Mutations in an antibody Fv modelled against an Epsilonproteobacteria nitroreductase domain-containing protein

Target sequence: MEDKFLAAMQRRFACKRFLQKSIPQEDFDVILEYARLSPSSFGMEPWRLLVITDQKIKEELQPLCWNQKQITTCSHLVVIKADRAVVQDKEYIAKMFARRGLSPEATRAYIDRYFAFLQKQDIDCWVQKQCYIAAANMMTGAAYRGIDSCPIEGFEKEKVEEYLQPHNQSVALMVAFGYCAMERPPKKRLQRDEIVEFR

Starting Fv: VH: EVQLLESGGGLVQPGGSLRLSCAASGLTLKKKESTWVRQAPGKGLEWVSGILKSVDLTYYADSVKGRFTISRDNSKNTLYLQMNSLRAEDTAVYYCAKEHRSGSGLGYWGQGTLVTVSS VL: DIQMTQSPSSLSASVGDRVTITCRSSQGINNYLAWYQQKPEKAPQSLIYAAKNLQSGVPSRFSGSGSGTDFTLTISNLQPEDFATYYCQQQFPTTSTFGGGTKVEIK

The two are predicted to dock like this:
């Protein structure tokens, strides 16, 4: 439905302060489904989501996130982590490729191609790029359902990771979800011909 | 306690066949990558074959490819190595070995079973 | 196939010595390298995995280092129970290879 999707894109904005109103679990579960169904390179799905609703944890995180008010005012704070370990684990990789239903020979060939590709990558950067795909789908999908969000990169990465203690994972970004206490500003975007070139 | 016990070794003539078994207790085989490693008398270790835990994807050393088949029977918690077209150079103690966990090297080893290929 | 060149093939050392054993792979294997100790007439025992991580129960005098193609096992303050044969093993990407082994003998 083009009109409804475009409306979601127009609605979505970076909300800096939320109302004290919780998102119903049923609605938030759908937002999580949008992340789960997101595409990823080779289908590796390297994102791991930590959902924080505990107010004390949000209050402890806020100083580590440049004192941004959306951290403590949101209904749900999602920490999107990138897992570099699973994408290098041959058992995980084999499991992910086995879903394609190919012959053993074809599966071995895909695994070999994947490892050759991986050796050429900055793995930390590569897994974090995938996390932004999931984040974009969550934010747009939330807007489609009338739920506001804010993507957050302003945080002290080392201190946040020390606090959360992720196992072989890094924090890619956070997204705050809730109902915004502020009016949606007008969209400001470059013109289409400034960002699109046909060949 | 995880224990691995190999069996099925013995004396066989060149061109013959043997089937080795590795019975596991204290853990399920399907949850760990499983391998066969051999050691000829007075020689070093040689990796022979492996089977992944999450799928039945198998791998072989070039020296045995086409002659040996690794398999697993999860209902019996047993790993097998079917060895066909045996050669004198296949004479070795055969160990089964398993990871403690993914990526941790081979932490569990059996005591080995001797295969002698001689006329 | 990835070849593992292990050196030396043997060495003589005294209790208390520091010994170093090396493995070189024919191509990059990241950190997918393990070290094993084998005593006569026994199955091998795992010492180190992922190039540098000690297996549970292994004394801290054992250490591993390296990544890519060049790897080292170091035994500090050699003890009588450390006289054995040592092997490296790579598992990258899917098949595996052992090094030729290093026999550590009493001087």
């Amino acid at each position: 439905m083009e009109d409804k999707f475009l409306a979601a894109m127009q609605r979505r904005f970076a909300c800096k302060r939320f109302l004290q109103k919780s998102i119903p679990q049923e609605d938030f579960d759908v937002i999580l489904e949008y992340a789960r169904l997101s595409p990823s390179s080779f289908g590796m799905e390297p994102w791991r989501l930590l959902v924080i609703t505990d107010q004390k944890i949000k209050e402890e995180l806020q100083p580590l996130c440049w004192n941004q008010k959306q951290i403590t005012t949101c209904s749900h704070l999602v920490v999107i982590k990138a897992d570099r370990a699973v994408v290098q684990d041959k058992e995980y990789i084999a499991k992910m490729f086995a879903r394609r239903g190919l012959s053993p020979e074809a599966t071995r060939a895909y695994i070999d191609r994947y490892f050759a590709f991986l050796q050429k990558q900055d793995i930390d950067c590569w897994v974090q790029k995938q996390c932004y795909i999931a984040a974009a789908n969550m934010m747009t999908g939330a807007a489609y359902r009338g739920i506001d969000s804010c993507p957050i990169e302003g945080f002290e990465k080392e201190k946040v990771e020390e606090y959360l203690q992720p196992h072989n994972q890094s924090v890619a970004l956070m997204v705050a979800f809730g109902y915004c206490a502020m009016e949606r500003p007008p969209k400001k975007r470059l013109q289409r011909d400034e960002i699109v070139e046909f060949r | 306690e995880v224990q691995l016990l190999e069996s099925g070794g013995g004396l066989v003539q060149p061109g013959g066949s043997l089937r080795l078994s590795c019975a596991a207790s204290g853990l399920t085989l399907k949850k760990k990558e499983s391998t066969w490693v051999r050691q000829a008398p007075g020689k070093g270790l040689e990796w022979v074959s492996g089977i992944l835990k999450s799928v039945d994807l198998t791998y072989y050393a070039d020296s045995v490819k086409g002659r040996f088949t690794i398999s697993r029977d999860n209902s019996k918690n047993t790993l097998y190595l079917q060895m066909n077209s045996l050669r004198a150079e296949d004479t070795a103690v055969y160990y089964c070995a398993k990871e403690h966990r993914s990526g941790s090297g081979l932490g569990y080893w059996g005591q080995g079973t001797l295969v002698t290929v001689s006329s | 196939d990835i070849q593992m060149t292990q050196s030396p093939s043997s060495l003589s050392a005294s209790v208390g010595d520091r010994v170093t054993i090396t493995c070189r792979s024919s191509q990059g294997i990241n950190n997918y390298l393990a070290w094993y100790q084998q005593k006569p007439e026994k199955a091998p025992q795992s010492l180190i995995y992922a190039a540098k991580n000690l297996q549970s129960g292994v004394p801290s005098r054992f250490s591993g280092s390296g990544s890519g193609t060049d790897f080292t096992l170091t035994i500090s303050n050699l003890q009588p129970e450390d006289f054995a044969t040592y092997y490296c093993q790579q598992q990258f990407p899917t098949t595996s290879t052992f090094g030729g082994g290093t026999k550590v003998e009493i001087k």

The site was a mostly helical stretch of the target running from Q88 to I123, with D89 in a loop. Binder residues are marked HC (heavy chain) or LC (light chain), and unmarked residues belong to the target. Numbering is sequential along each chain and follows no antibody scheme. All complexes were modelled, and every binding outcome is a prediction drawn from them, with nothing measured.

In the starting design, which served as the first lead, HC E33 formed a salt bridge with K90. CDR-H2 hydrogen-bonded to E91 and R108 and lay against P104 and T107, while the light chain reached Q88, F115 and Q119.

The first candidate, HC S34M in CDR-H1, was predicted to weaken binding. The serine had made no steady contact with the target, yet with methionine the complex could not be placed reliably. No lost contact explained this, although the larger side chain may have disturbed the support for neighbouring HC E33.

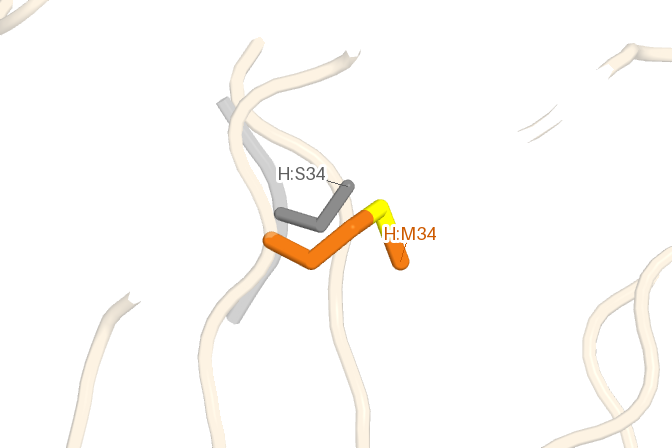
HC S34M, with no target residue near enough to draw; in close-ups the old side chain is gray, the new one orange and target residues blue. Throughout, dashed lines are the polar contacts of just the one model drawn; the discussion ignores those that don't recur across predictions.

With LC Y32W in CDR-L1, the modelled interaction got stronger. Tyrosine had hydrogen-bonded to the Q88 backbone, whereas tryptophan rested against F115. Elsewhere, LC G28 and LC F92 lost their contacts with Q119, and HC E33 no longer sat close to the like-charged E91. Aromatic packing and less repulsion plausibly outweighed the losses in this setting. The candidate became the current lead.

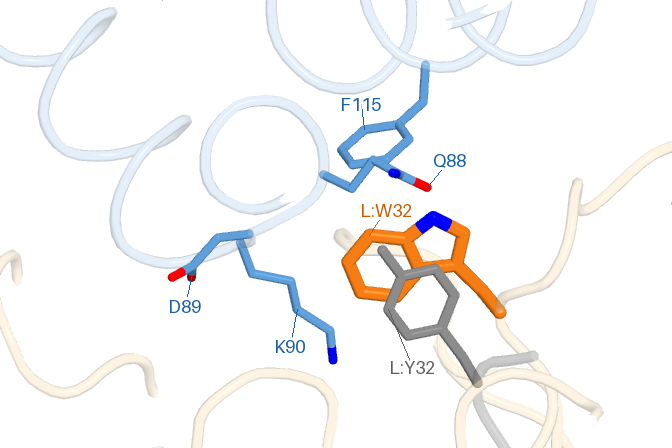
LC Y32W with target Q88, D89, K90 and F115.

A candidate combining HC S54G, HC L57I, LC N31Q and LC T94S ranked far worse than the current lead and yielded no dependable pose. HC S54 had bonded to E91 through both backbone and side chain, and HC L57 had lain against P104. The two light-chain residues had only grazed the target. Removing the serine hydroxyl was a plausible cost, but the mutations could not be judged separately.

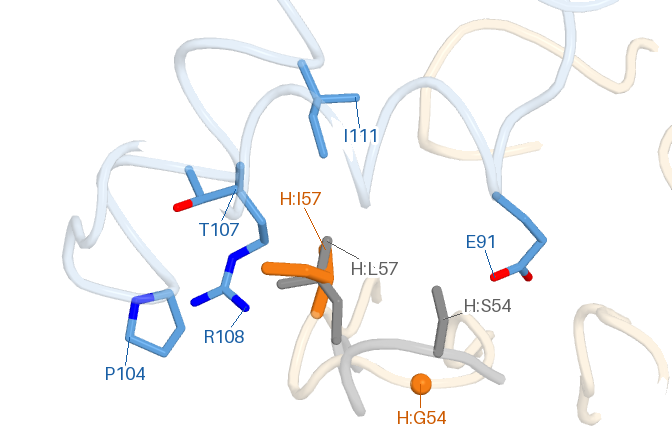
HC L57I and HC S54G with target E91, P104, T107, R108 and I111.

Together, HC E33D, HC V55I, HC L57E and LC N30Q were predicted to diminish binding sharply, and the binding mode became uncertain. The shorter aspartate may have struggled to keep the salt bridge with K90, and glutamate put a charge where leucine had covered nonpolar P104. HC V55 had packed against A94, while LC N30 had been peripheral. Any of these changes could have contributed.

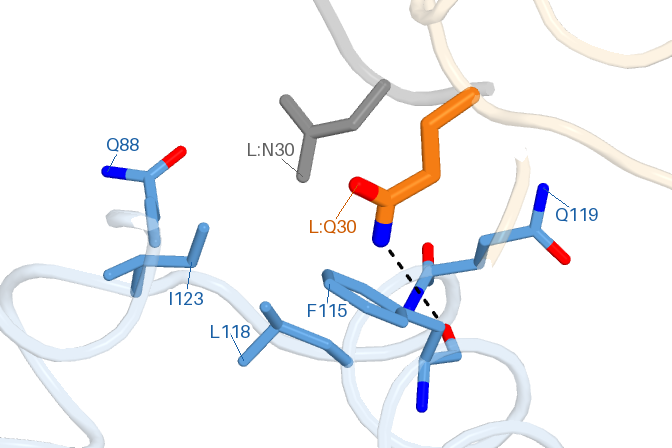
LC N30Q with target Q88, F115, L118, Q119 and I123.

The modelled interaction was much weaker with HC E33T, HC L52I, HC S54N and HC Y59E, for which no convincing placement emerged. Threonine could not supply the charge that had paired with K90. The set also altered HC L52, which had lain across K90 and E91, and the hydrogen-bonding HC S54; HC Y59 had no steady contact in this lead. Changing so much around K90 and E91 at once probably unsettled that anchor.

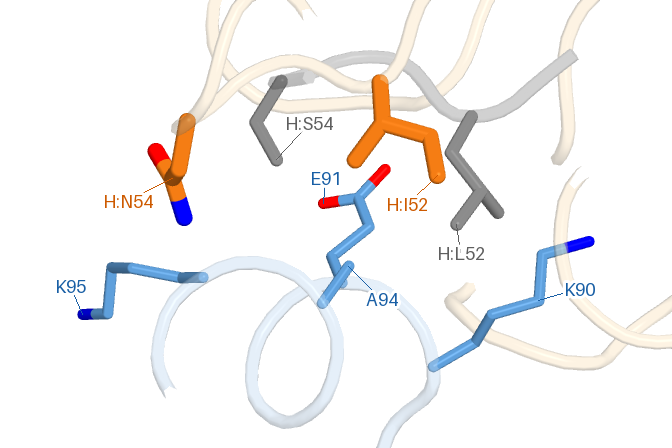
HC S54N and HC L52I with target K90, E91, A94 and K95.

HC L52H, HC T58E, LC N31S and LC F92E, introduced jointly, were predicted to weaken binding greatly. Here too the pose was unresolved. Polar or charged groups had replaced the leucine beside K90 and E91 and the phenylalanine against F115, suggesting a loss of hydrophobic packing. HC T58 had bonded to R108 through its backbone and LC N31 had only brushed Q88, so their part was less clear.

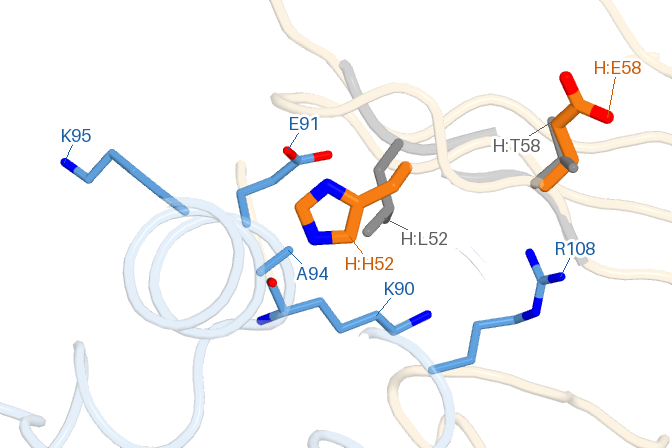
HC L52H and HC T58E, laid onto the earlier design's pose, with target K90, E91, A94, K95 and R108.

The CDR-H2 pair HC K53G and HC T58P was predicted to boost binding. Both positions kept their backbone hydrogen bonds, to E91 and R108 respectively, so the contacts did not explain the gain. Glycine permits unusual backbone angles and proline restricts them, and either might have helped the loop adopt its bound shape. Both mutations were carried forward in the new lead.

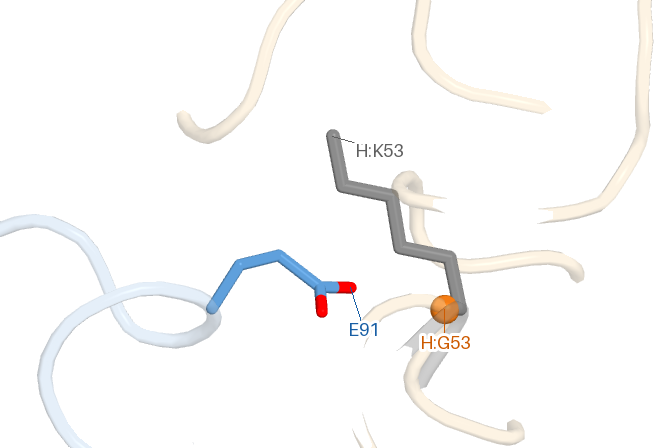
HC K53G with target E91.

LC N30L with LC Q91L left predicted binding essentially unchanged. In CDR-L1, leucine settled against Q119, which asparagine had scarcely reached. In CDR-L3, LC L91 formed a backbone hydrogen bond to K90 in place of a marginal contact. These additions brought no net benefit, and the current lead was retained.

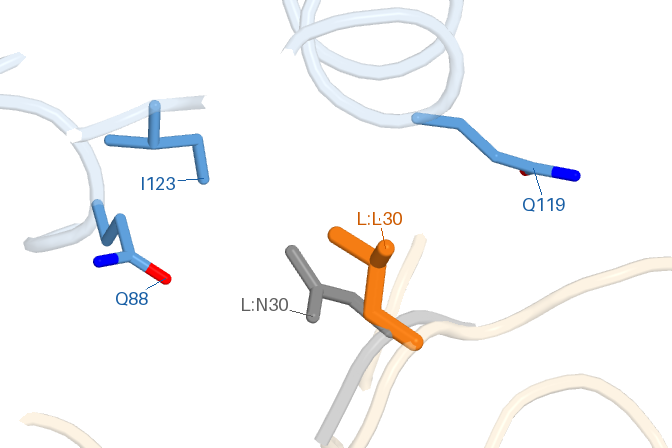
LC N30L with target Q88, Q119 and I123.

The candidate bearing HC Y59S and LC G28K ranked about level with the current lead. Serine gave up most of the packing that tyrosine now had against R108, while LC K28 gained a backbone hydrogen bond to Q119. HC V55 also reached A98, and LC T94 met R108. Gains and losses may have cancelled, and neither mutation was kept.

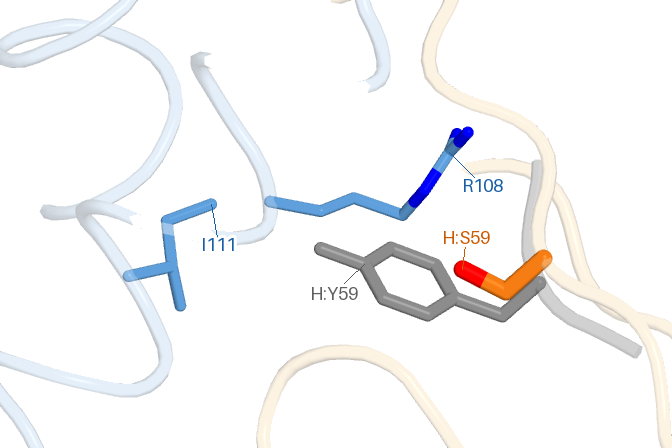
HC Y59S with target R108 and I111.

Combining HC K32Y, HC G103P, LC W32Y and LC P93G was predicted to strengthen binding. The restored LC Y32 bonded to the Q88 backbone and packed against both Q88 and F115, uniting the roles seen earlier for tyrosine and tryptophan. LC G93 gave up proline's packing against D112 and F115 for a backbone hydrogen bond to K90. HC L57 gained contact with T107, and LC T94 with R108.

HC Y32 only skimmed E91, as lysine had, and position HC 103 in CDR-H3 remained without steady contact. A more flexible CDR-L3 may have let the light chain seat better, but no single mutation could be credited. All four passed into the current lead.

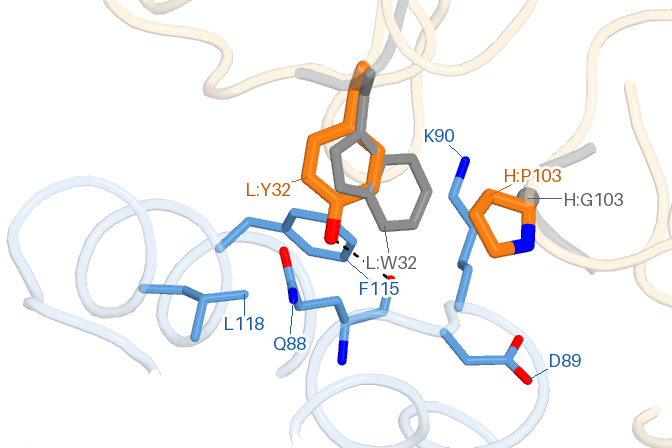
LC W32Y and HC G103P with target Q88, D89, K90, F115 and L118.

HC Y59E plus LC N30Q ranked far worse. Glutamate nonetheless kept the packing against R108 and added a salt bridge, and glutamine bonded to the backbone of L118 and Q119 while still resting on Q119. LC G28 also bonded to Q119. However, HC L57 left T107, and LC T94 lost its packing and backbone hydrogen bond with D112. The new polar contacts, perhaps worth little in competition with water, apparently did not repay those losses.

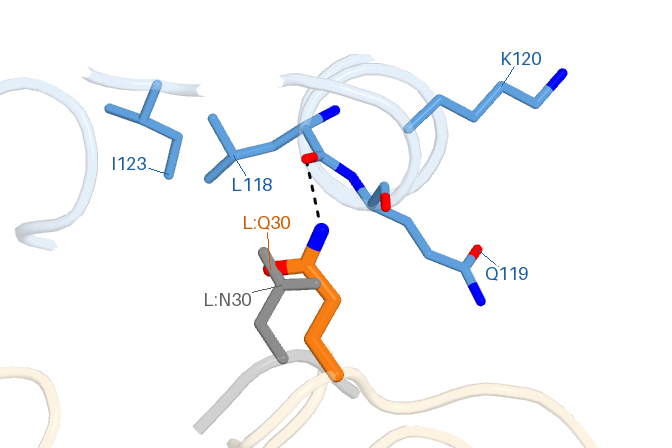
LC N30Q with target L118, Q119, K120 and I123.

With HC S102E and LC G93Y, the modelled interaction got weaker. In CDR-H3, a hydrogen bond from serine to D89 gave way to two acidic side chains close together, a likely penalty. LC Y93 kept the backbone bond to K90 and added contacts with F115 and Q119. Its bulk may also have shifted CDR-L1, where LC Y32 lost its bond to the Q88 backbone and LC N30 moved from Q119 to Q88.

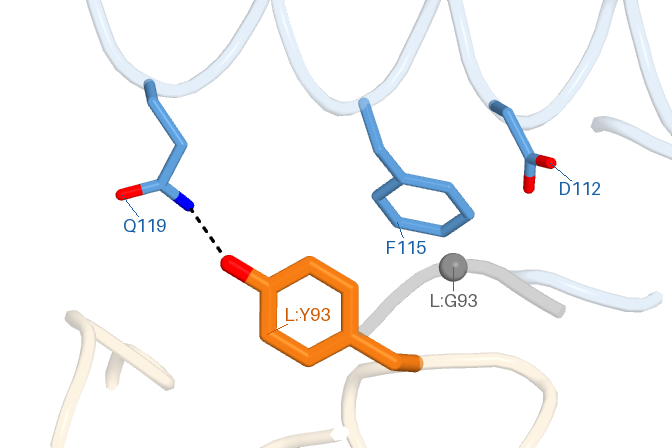
LC G93Y with target D112, F115 and Q119.

The single mutation LC T94V in CDR-L3 was predicted to diminish binding. Threonine had packed against R108, I111 and D112 and bonded to D112 through backbone and side chain. Valine, similar in shape but lacking the hydroxyl, made only glancing contacts, and LC Y32 slipped off F115. A new salt bridge between HC E99 and K90 did not compensate. The hydroxyl therefore appeared to help hold this loop against the target.

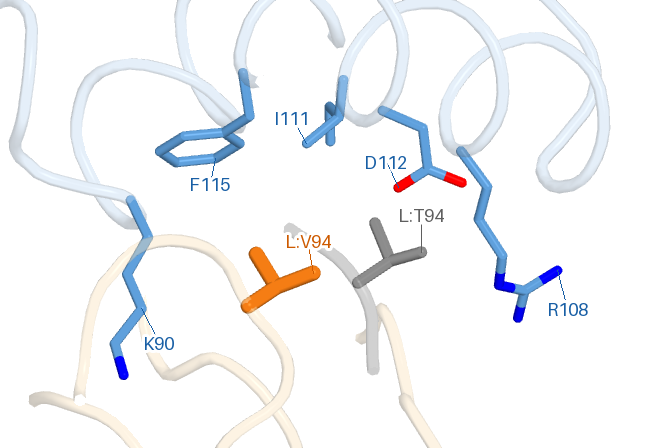
LC T94V with target K90, R108, I111, D112 and F115.

Pairing LC Y32W with LC G93A was predicted to weaken binding substantially. This time tryptophan lay against Q88 and D89 and bonded to Q88, without packing on F115. Alanine lost the backbone bond to K90, LC N30 and LC F92 left Q119, and LC T94 lost its backbone bond to D112. Since tryptophan had helped alongside LC P93, its value may depend on the shape of CDR-L3, though alanine could equally have caused the decline.

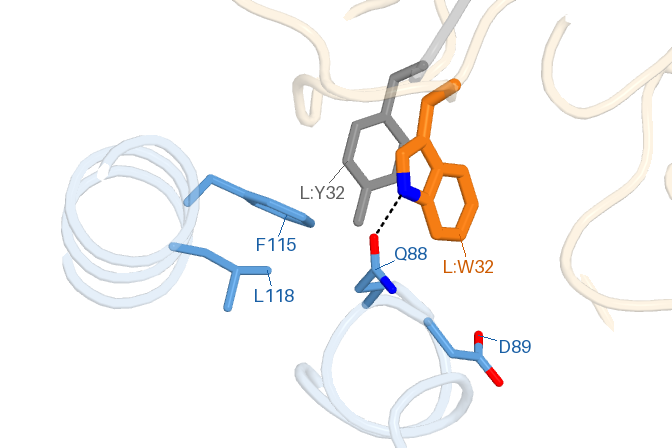
LC Y32W with target Q88, D89, F115 and L118.

The best design overall carried HC K32Y, HC K53G, HC T58P, HC G103P and LC P93G, with LC Y32 back as it began. It ranked far better than the starting Fv, and its predicted interface was moderately confident.

Final Fv: VH: EVQLLESGGGLVQPGGSLRLSCAASGLTLKKYESTWVRQAPGKGLEWVSGILGSVDLPYYADSVKGRFTISRDNSKNTLYLQMNSLRAEDTAVYYCAKEHRSPSGLGYWGQGTLVTVSS VL: DIQMTQSPSSLSASVGDRVTITCRSSQGINNYLAWYQQKPEKAPQSLIYAAKNLQSGVPSRFSGSGSGTDFTLTISNLQPEDFATYYCQQQFGTTSTFGGGTKVEIK

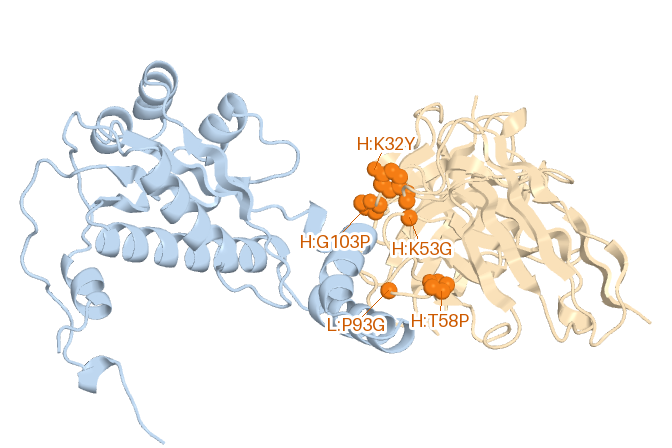
The final complex, with the target pale blue, the binder pale orange and side chains differing from the start as orange spheres.

On the heavy chain, the predictions favored glutamate at HC 33 facing K90, a hydroxyl at HC 54 for E91, and a small neutral donor at HC 102 beside D89. Aliphatic HC L52, HC V55 and HC L57 covered the surface from K90 to R108, while HC G53 and HC P58 bonded through their backbones. On the light chain, they favored aromatics at LC 32 and LC 92 against F115, glycine at LC 93 near K90, and threonine at LC 94 for D112. Of these preferences, only the threonine was isolated by a mutation of its own in that form; most of the others were inferred from combined changes.

The predictions argued against methionine at HC 34, removing the LC 94 hydroxyl and, less directly, placing an acid next to D89 or polar groups at the hydrophobic contacts. Extra bonds to Q119 or R108 brought no predicted gain in the candidates that made them, so preserving the contacts around K90, E91, D112 and F115 appeared to matter more.